A minibinder against the gp18 domain-containing protein of Thorsellia anophelis

The binder covered a surface made of a long, largely hydrophobic loop, the strands beside it, a pair of aspartates and a short helix near the C terminus. This surface belonged to the cyanophage baseplate Pam3 plug gp18 domain-containing protein of Thorsellia anophelis DSM 18579, or possibly to one domain of it. The structures and binding effects described here came from a prediction model and are at best plausible guesses, since nothing was measured.

Target sequence: MLKIPLDRDAYFQQSFELSPDYRIQITFRFNSIATDWMIDVFDYHLQRYVAQGVALVVGVPLLWRHPIDYFFLLNDLSGLDIDPFSVNDLANRFEFYVLMKNELKA

Starting binder sequence: GEEEIDEAIEDIVDFFRDMFERSGLKSFSEASEVFEDEDDLRDVEEVLQMAKNARKNPDSREQLYPRARRVYRRFARRLLRRQ

A model of the two together, with the target as the first chain:
Amino acid sequence: MLKIPLDRDAYFQQSFELSPDYRIQITFRFNSIATDWMIDVFDYHLQRYVAQGVALVVGVPLLWRHPIDYFFLLNDLSGLDIDPFSVNDLANRFEFYVLMKNELKA
Amino acid sequence: GEEEIDEAIEDIVDFFRDMFERSGLKSFSEASEVFEDEDDLRDVEEVLQMAKNARKNPDSREQLYPRARRVYRRFARRLLRRQ
């Protein structure tokens, strides 16, 4: 399980390795029309976007049904369990994690 | 919109179904090692049953989404605490 850093910008990217030689890039972007956050996930090992325009929501194993070995979890530190709806609330209220699907059973 | 909600519902439903099948269990009482208590198991069983009913009656989907998110959120918090 890796904690993904969240920036205070309306648009930012985080790139990191899930494991040695397995790199992904996540683009975070605020949609001011819908007032929600979206992510796009590029997988350098697969050489493609595995997802684009995925809404960041609390209480969903994001990308669980995608044919990849990982998924994402958004945690609301405030306990309000309200999805992020402003530029500032993502980094202020949430932690974002990527998990390998096999991590759920040790 | 509605497509995003449907995708989120299916992610949650498939998550719980996969956890049950991945452990090789045939009942929720046997899944106690994956789910920490019997209230969690009952809530998961209800979500899966609501998902079956929603396939037959799409109007029931509005109740499914908030319920499934609440049940998963509880599991997710426990998962994070174990790390």
């Amino acid at each position: 399980m890796l904690k993904i850093p969240l920036d205070r910008d309306a648009y930012f990217q985080q790139s990191f390795e899930l494991s040695p030689d397995y790199r992904i890039q996540i683009t975070f972007r605020f949609n001011s029309i819908a007032t929600d956050w979206m992510i796009d996930v590029f997988d350098y090992h697969l050489q493609r976007y595995v997802a684009q325009g995925v809404a960041l929501v609390v209480g969903v194993p994001l990308l669980w049904r995608h044919p990849i070995d990982y998924f994402f979890l958004l945690n609301d530190l405030s306990g309000l369990d309200i999805d992020p709806f402003s530029v500032n609330d993502l980094a202020n209220r949430f932690e974002f994690y990527v998990l390998m699907k096999n991590e759920l059973k040790a | 919109g509605e497509e995003e909600i449907d995708e989120a519902i299916e992610d949650i439903v498939d998550f719980f179904r996969d956890m049950f099948e991945r452990s090789g269990l045939k009942s929720f009482s046997e899944a106690s090692e994956v789910f920490e208590d019997e209230d969690d198991l009952r809530d998961v069983e209800e979500v899966l049953q609501m998902a079956k009913n929603a396939r037959k009656n799409p109007d029931s989907r509005e109740q499914l989404y908030p319920r499934a998110r609440r049940v998963y959120r509880r599991f997710a918090r426990r998962l994070l605490r174990r790390q």

The 83-residue minibinder faced the target mainly with its first and third helices. Every replacement was made in the binder, and each variant was built from and compared with the reference, meaning the best design up to that point.

The first variant combined p.Glu10Lys, p.Asp11Leu and p.Ile12Met in the first helix. Glu10 had rested against target Arg65, Asp11 had bound that arginine through a salt bridge and a backbone hydrogen bond, and Ile12 had covered target Val60 and Pro61. Predicted affinity was much lower, and the binder could not be placed reliably. Removing both acids and adding a lysine beside an arginine plausibly spoiled the charge match.

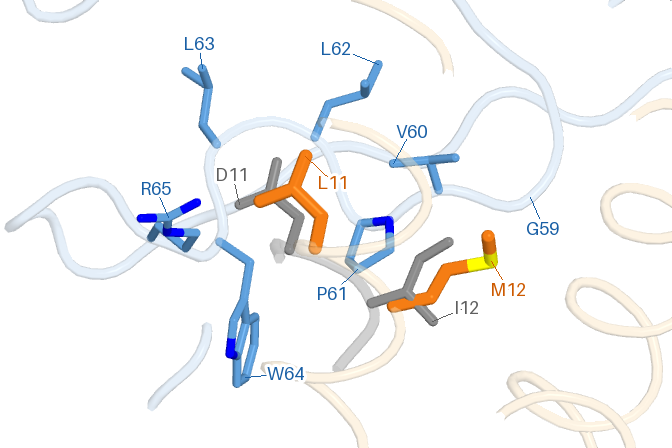
p.Asp11Leu and p.Ile12Met are shown by target residues Gly59 to Arg65, with old side chains gray, new ones orange and target residues blue. Dashes in these pictures mark polar contacts in a single prediction; the text goes by what most predictions agree on, which may be fewer bonds.

Next came p.Glu7Tyr, p.Ile12Gln and p.Tyr72Phe. Glu7 had grazed target Arg65, while Ile12 and the third helix's Tyr72 had shared target Val60 and Pro61, the tyrosine also covering Gly59. Predicted binding was greatly reduced. Tyr7 remained peripheral, Phe72 additionally reached target Leu73, and Gln12 hydrogen-bonded to the target's Gly59 backbone but left Pro61. A polar amide may have suited this hydrophobic patch poorly.

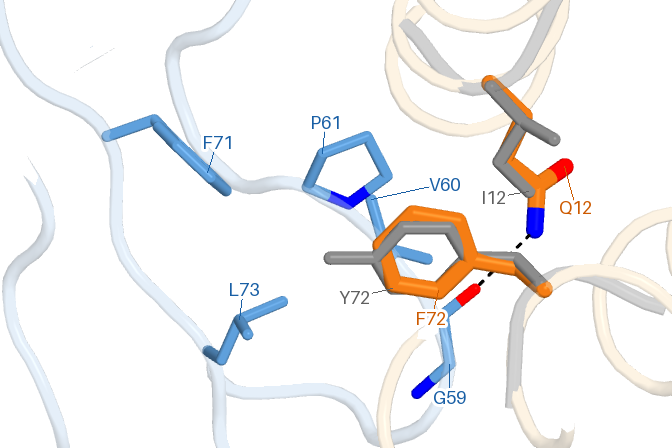
p.Tyr72Phe and p.Ile12Gln are shown with target Gly59, Val60, Pro61, Phe71 and Leu73.

On its own, p.Tyr72Phe removed just the hydroxyl from the ring lying over target Gly59, Val60 and Pro61. It was predicted to be beneficial and gave a new reference. Phe72 kept those contacts and added target Leu73, while binder Arg69 settled against target Val60. The tyrosine hydroxyl had probably been poorly accommodated in these nonpolar surroundings. The preceding loss therefore pointed to position 7 or 12.

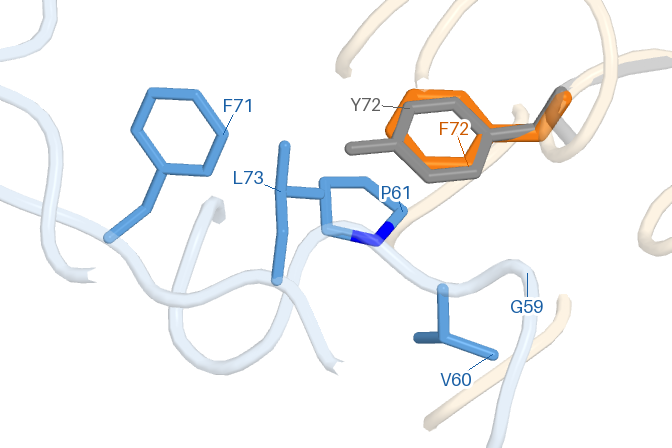
p.Tyr72Phe is shown with target Gly59, Val60, Pro61, Phe71 and Leu73.

Another variant carried p.Glu4Gln, p.Glu7Ala and p.Glu30Pro. Glu4 had sat near the like charge of target Asp36, Glu7 had skimmed target Arg65, and Glu30 had no regular partner. Predicted affinity was higher, and all three were carried forward. Gln4 lay against target Met38 and Ala55, while Ala7 and Pro30 made little or no contact. Binder Glu10 gained a salt bridge to target Arg65, and Asp11 a hydrogen bond to the target's Leu63 backbone. Relief of repulsion at position 4 was a likely contributor, though it was not tested alone.

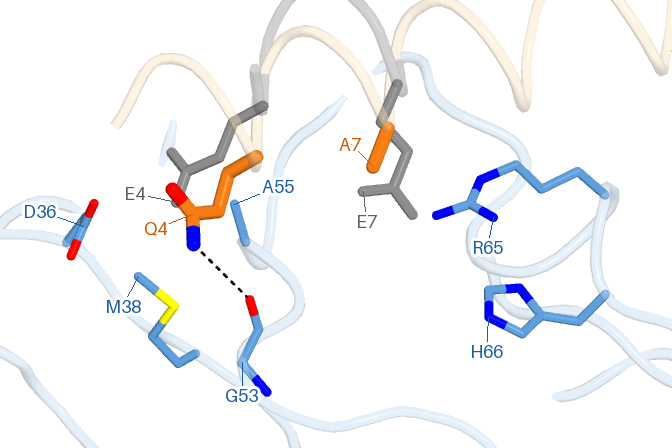
p.Glu4Gln and p.Glu7Ala are shown with target Asp36, Met38, Gly53, Ala55 and Arg65.

The replacements p.Asp11His, p.Phe15Tyr, p.Ala31Met and p.Leu80Ala were then combined. Asp11 had bonded to the target backbone from Leu63 to Arg65, Phe15 had met target Pro61, Trp64 and Leu104, Ala31 had touched target Ala106, and Leu80 had covered target Met1, Asn75 and Tyr97. The set was predicted to be strongly deleterious, leaving no dependable binding geometry. Loss of the carboxylate or of the leucine's bulk could have been responsible.

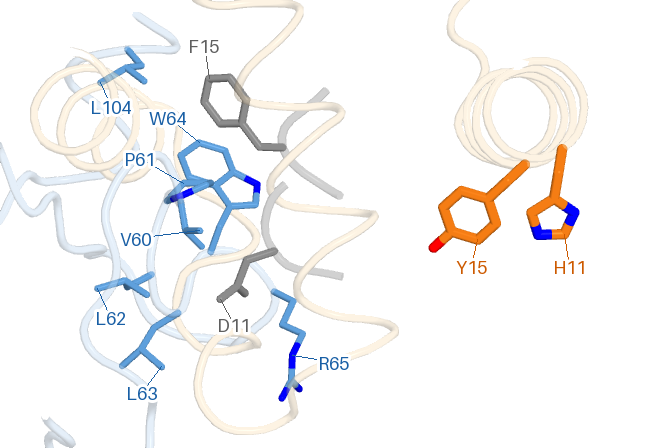
p.Asp11His and p.Phe15Tyr, laid onto the reference's pose, are shown with target Val60 to Arg65 and Leu104.

The following variant introduced p.Asp14Ser, p.Ser29Val, p.Phe72Ser and p.Leu79Ile. Asp14 had leaned on target Arg65, Ser29 had no lasting contact, Phe72 had covered target Gly59 to Pro61 and Leu73, and Leu79 had met target Leu99 and Leu104. Predicted binding was improved, making this the reference. Ser14 and Ser72 hydrogen-bonded to the target backbone at Arg65 and Gly59, respectively. Ile79 lay against target Leu73 and Leu104, and Val29 stayed clear. Unlike tyrosine, the short serine at 72 offered its hydroxyl to the loop backbone, which may have offset losing the ring, although no single replacement could be credited.

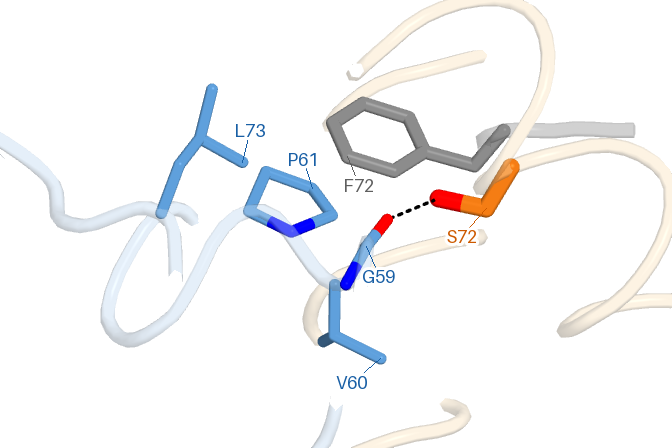
p.Phe72Ser is shown with target Gly59, Val60, Pro61 and Leu73.

With p.Ala8Val, a first-helix residue that only brushed target Val60 was enlarged. Predicted binding was essentially unchanged, so alanine stayed. Val8 reached target Val57 and Val60, but binder Gln4 lost a hydrogen bond to the target's Gly53 backbone and other packing loosened. The gains and losses apparently cancelled.

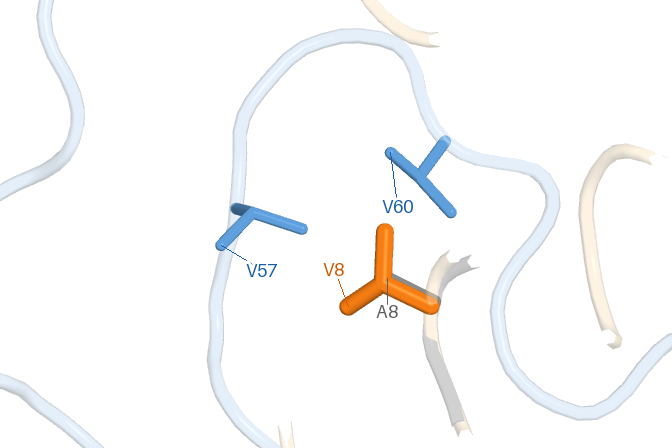
p.Ala8Val is shown with target Val57 and Val60.

Then p.Asp18Gly, p.Ser72Gly, p.Arg77Leu and p.Leu80Phe were tried together. Asp18 and Ser72 had hydrogen-bonded to target Trp64 and Gly59, Arg77 had paired with target Asp81, and Leu80 had rested on target Leu73, Asn75 and Tyr97. Predicted affinity was far lower, and the binder's position became uncertain. Several polar links were removed at once, and the glycines may also have weakened both helices.

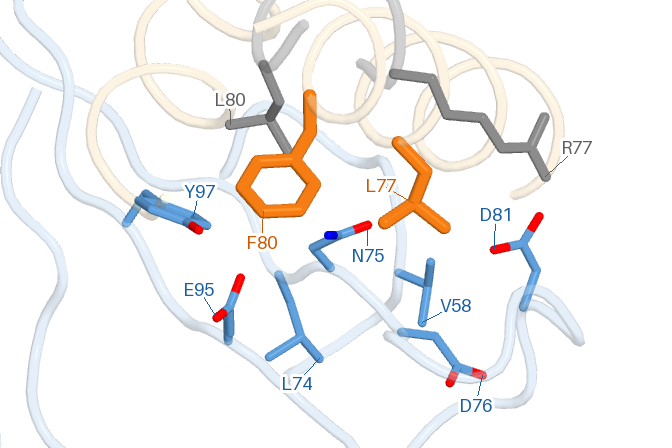
p.Leu80Phe and p.Arg77Leu, laid onto the reference's pose, are shown with target Val58, Asn75, Asp81 and Tyr97.

At the binder's C terminus, p.Gln83Asn shortened a side chain that had touched target Met1. The replacement was predicted to be neutral and was not kept. Asn83 made no persistent contact, suggesting that this terminal interaction mattered little.

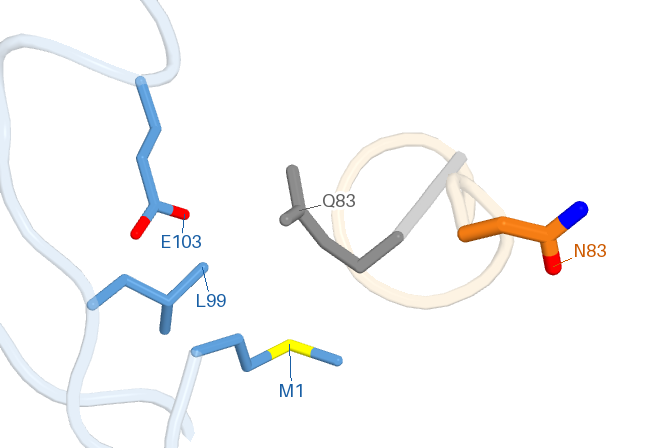
p.Gln83Asn is shown with target Met1, Leu99 and Glu103.

In a binder loop, p.Ala31Met lengthened a residue that by then had no regular partner. Predicted binding was about the same, and the reference stood. Met31 only skimmed target Lys105. This tolerance made methionine an unlikely cause of the earlier loss that included it.

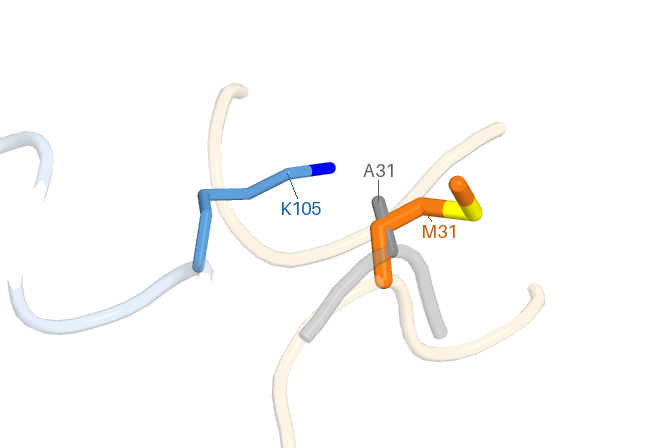
p.Ala31Met is shown with target Lys105.

A further variant comprised p.Glu10Asn, p.Ser14Ala, p.Ala76Gly and p.Ile79Val. Glu10 had by then only grazed target Arg65, Ser14 had bonded to its backbone, Ala76 had met target Gly59 and Leu73, and Ile79 had met target Leu73 and Leu104. Predicted binding was sharply reduced. Asn10 lay against target Arg65, but Ala14 lacked the hydrogen bond, and Gly76 and Val79 scarcely reached the target leucines. The smaller side chains probably left the interface underfilled.

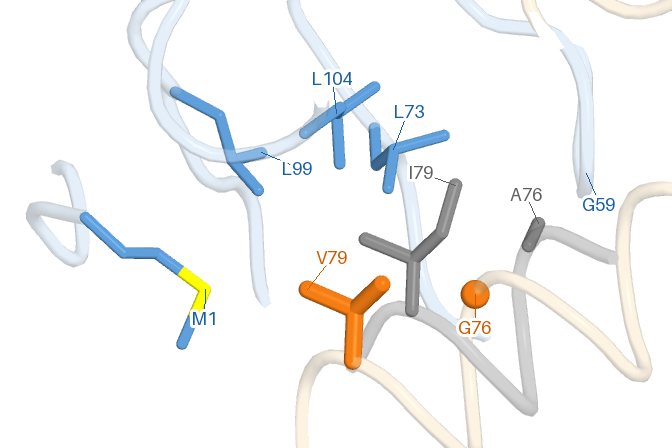
p.Ile79Val and p.Ala76Gly are shown with target Gly59, Leu73, Leu99 and Leu104.

The next set was p.Ala8Gly, p.Ala76Ser, p.Arg77Glu and p.Gln83His. Ala8 had brushed target Val60, Ala76 had sat against target Gly59 and Leu73, Arg77 had paired with target Asp81, and Gln83 had touched target Met1. The combination was predicted to be deleterious. Gly8 remained marginal, Ser76 added a hydrogen bond to the target's Gly59 backbone, and His83 additionally reached target Glu103. Glu77 lost the salt bridge, and this charge reversal near an aspartate plausibly outweighed the additions.

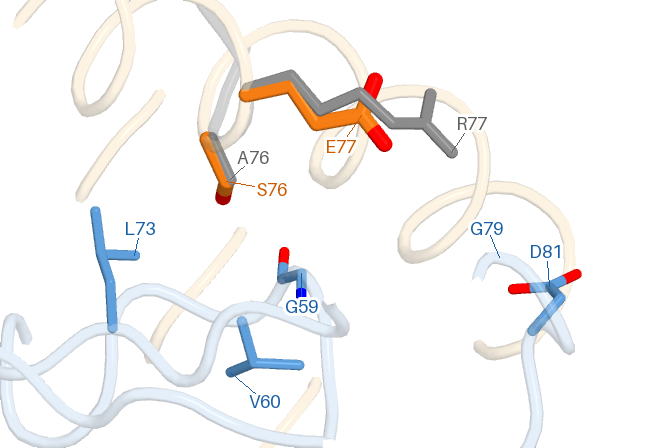
p.Ala76Ser and p.Arg77Glu are shown with target Gly59, Val60, Leu73, Gly79 and Asp81.

The replacement p.Glu33Ala removed a loop charge that had no steady partner on the target. It was predicted to be neutral and was not retained. Ala33 also stayed away from the target, which probably explained the indifference.

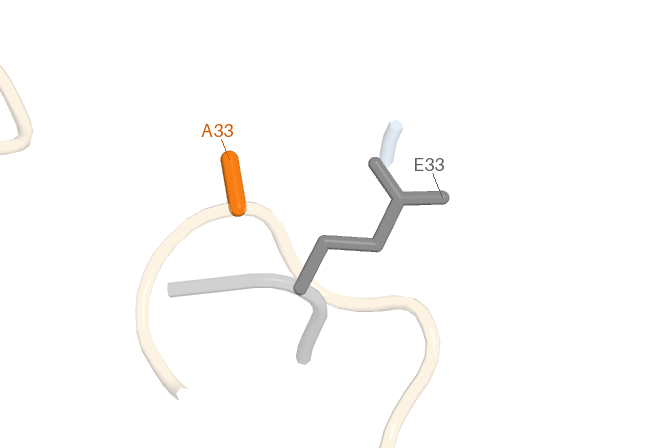
p.Glu33Ala is shown with no target residue near enough to draw.

Both binding helices changed with p.Ala7Glu, p.Ser14Asn, p.Arg69Tyr and p.Arg73Tyr. Ala7 had grazed target Arg65, and Ser14 had bonded to its backbone. Arg69 had paired with target Asp83 and bonded to the Val58 backbone, while Arg73 had paired with target Asp81. Predicted affinity was much lower, with no trustworthy placement of the binder. Tyrosines cannot form these salt bridges, so the loss of both arginines was a likely cause.

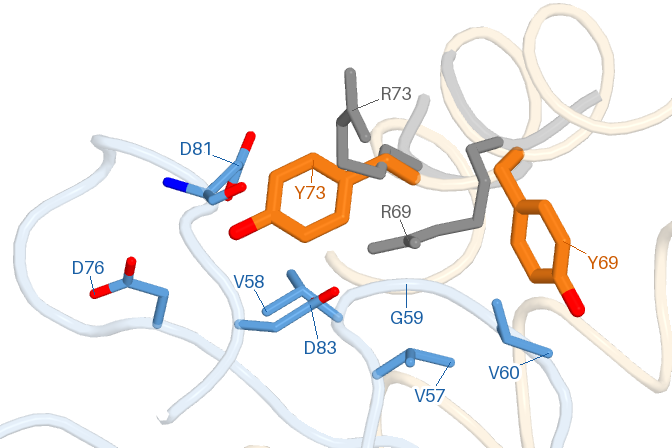
p.Arg69Tyr and p.Arg73Tyr, laid onto the reference's pose, are shown with target Val57 to Val60, Asp81 and Asp83.

Another combination joined p.Ser14Glu, p.Asp18Val, p.Met19Tyr and p.Ser32Asp. Ser14 and Ser32 had bonded to the target backbone at Arg65 and Leu104, Asp18 had bonded to target Trp64, and Met19 had lain against target Trp64 and Leu104. Predicted binding was reduced. Tyr19 kept the methionine's partners and Glu14 touched target Trp64 and Arg65, but Val18 hardly reached the tryptophan and Asp32 disengaged. The vanished hydrogen bonds probably accounted for the decline.

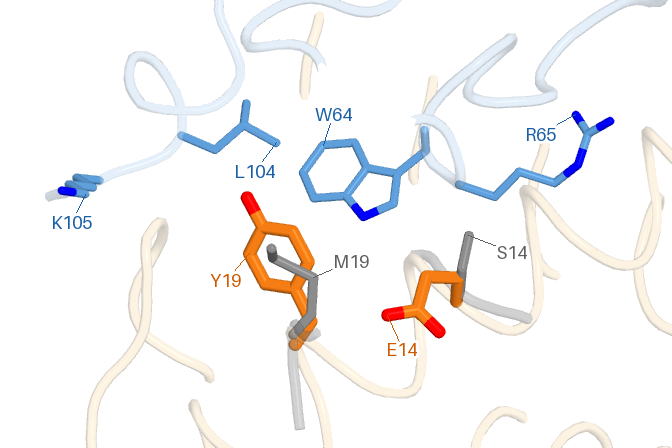
p.Met19Tyr and p.Ser14Glu are shown with target Trp64, Arg65, Leu104 and Lys105.

The replacements p.Val34Leu, p.Asp59Glu and p.Leu64Ala affected loop and third-helix residues without regular target contacts. Together they were predicted to be deleterious. Only Leu34 approached the target, faintly, at Ala106, so direct contacts did not explain the result. Binder Gln4 and Ser14 lost their hydrogen bonds to the target backbone, perhaps through a shift within the binder.

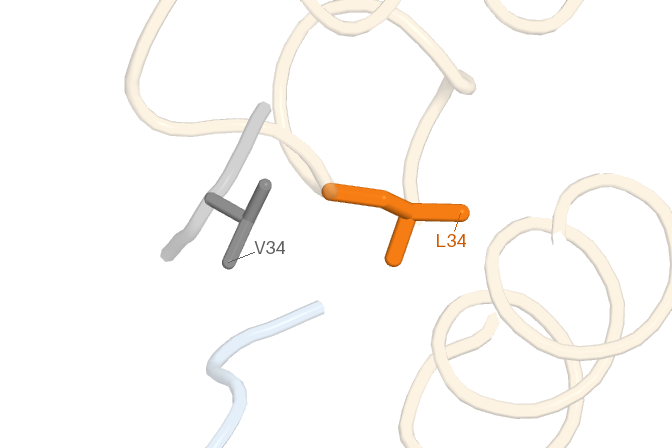
p.Val34Leu is shown with the old binder laid onto the new pose and no target residue near enough to draw.

A variant with p.Gln4Ile, p.Asp11Ile, p.Asp18Ala and p.Arg73Gln followed. Gln4 had engaged target Met38, Gly53 and Ala55, Asp11 had held target Leu62 to Arg65, Asp18 had bonded to target Trp64, and Arg73 had paired with target Asp81. Predicted binding was greatly reduced. Ile4 disengaged, Ile11 and Ala18 made only nonpolar contacts, and Gln73 traded the salt bridge for a hydrogen bond to the target's Val58 backbone. Packing apparently could not replace the lost polar interactions.

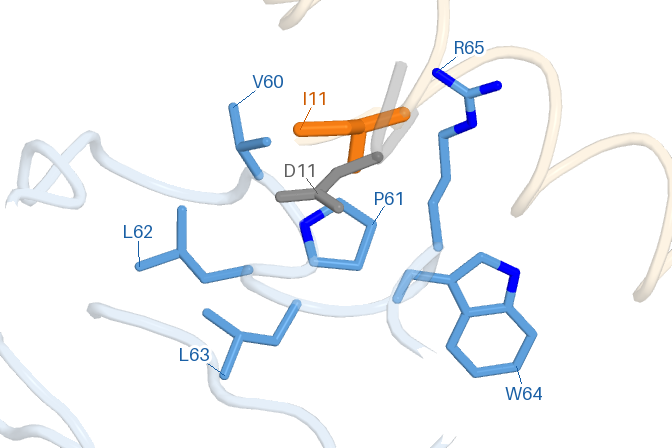
p.Asp11Ile is shown with target residues Val60 to Arg65.

The best design overall carried p.Glu4Gln, p.Glu7Ala, p.Asp14Ser, p.Ser29Val, p.Glu30Pro, p.Tyr72Ser and p.Leu79Ile. Its predicted affinity was much higher than that of the starting binder, and its interface was modelled with confidence.

Final binder sequence: GEEQIDAAIEDIVSFFRDMFERSGLKSFVPASEVFEDEDDLRDVEEVLQMAKNARKNPDSREQLYPRARRVSRRFARRILRRQ

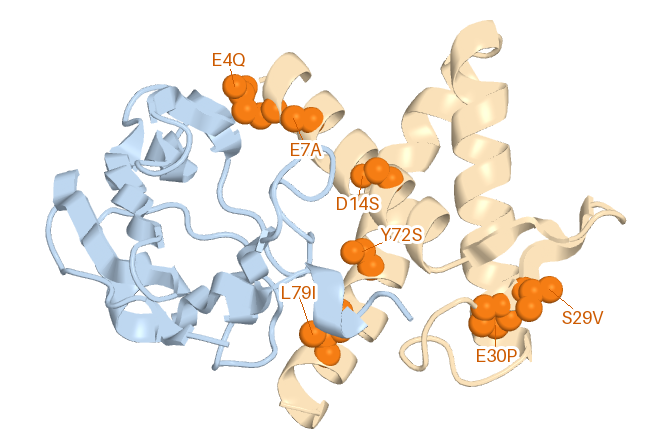
The whole final complex is shown with the target pale blue, the binder pale orange and side chains that differ from the start as orange spheres.

The predictions favored a binder that satisfied the target loop's backbone and the charges around it. Binder position 11 suited an aspartate, bonding to the backbone of target Leu63 to Arg65 and pairing with the arginine; every variant lacking it fared much worse, although each carried other replacements. Serines at binder positions 14, 32 and 72 supplied further bonds to the target backbone, and Asp18 bonded to target Trp64. Arginines at binder positions 69, 73 and 77 matched target Asp83 and Asp81, while a neutral glutamine at 4 suited the neighborhood of target Asp36.

Nonpolar side chains were favored at binder positions 12, 15 and 19, over target Val60, Pro61, Trp64 and Leu104, and at 76, 79 and 80, around target Leu73. Judging mostly from combined replacements, the predictions argued against acids near the target's aspartates, tyrosine at binder position 72, glycines in the binding helices, shrinking the hydrophobic side chains, and trading hydrogen bonds or salt bridges for nonpolar bulk.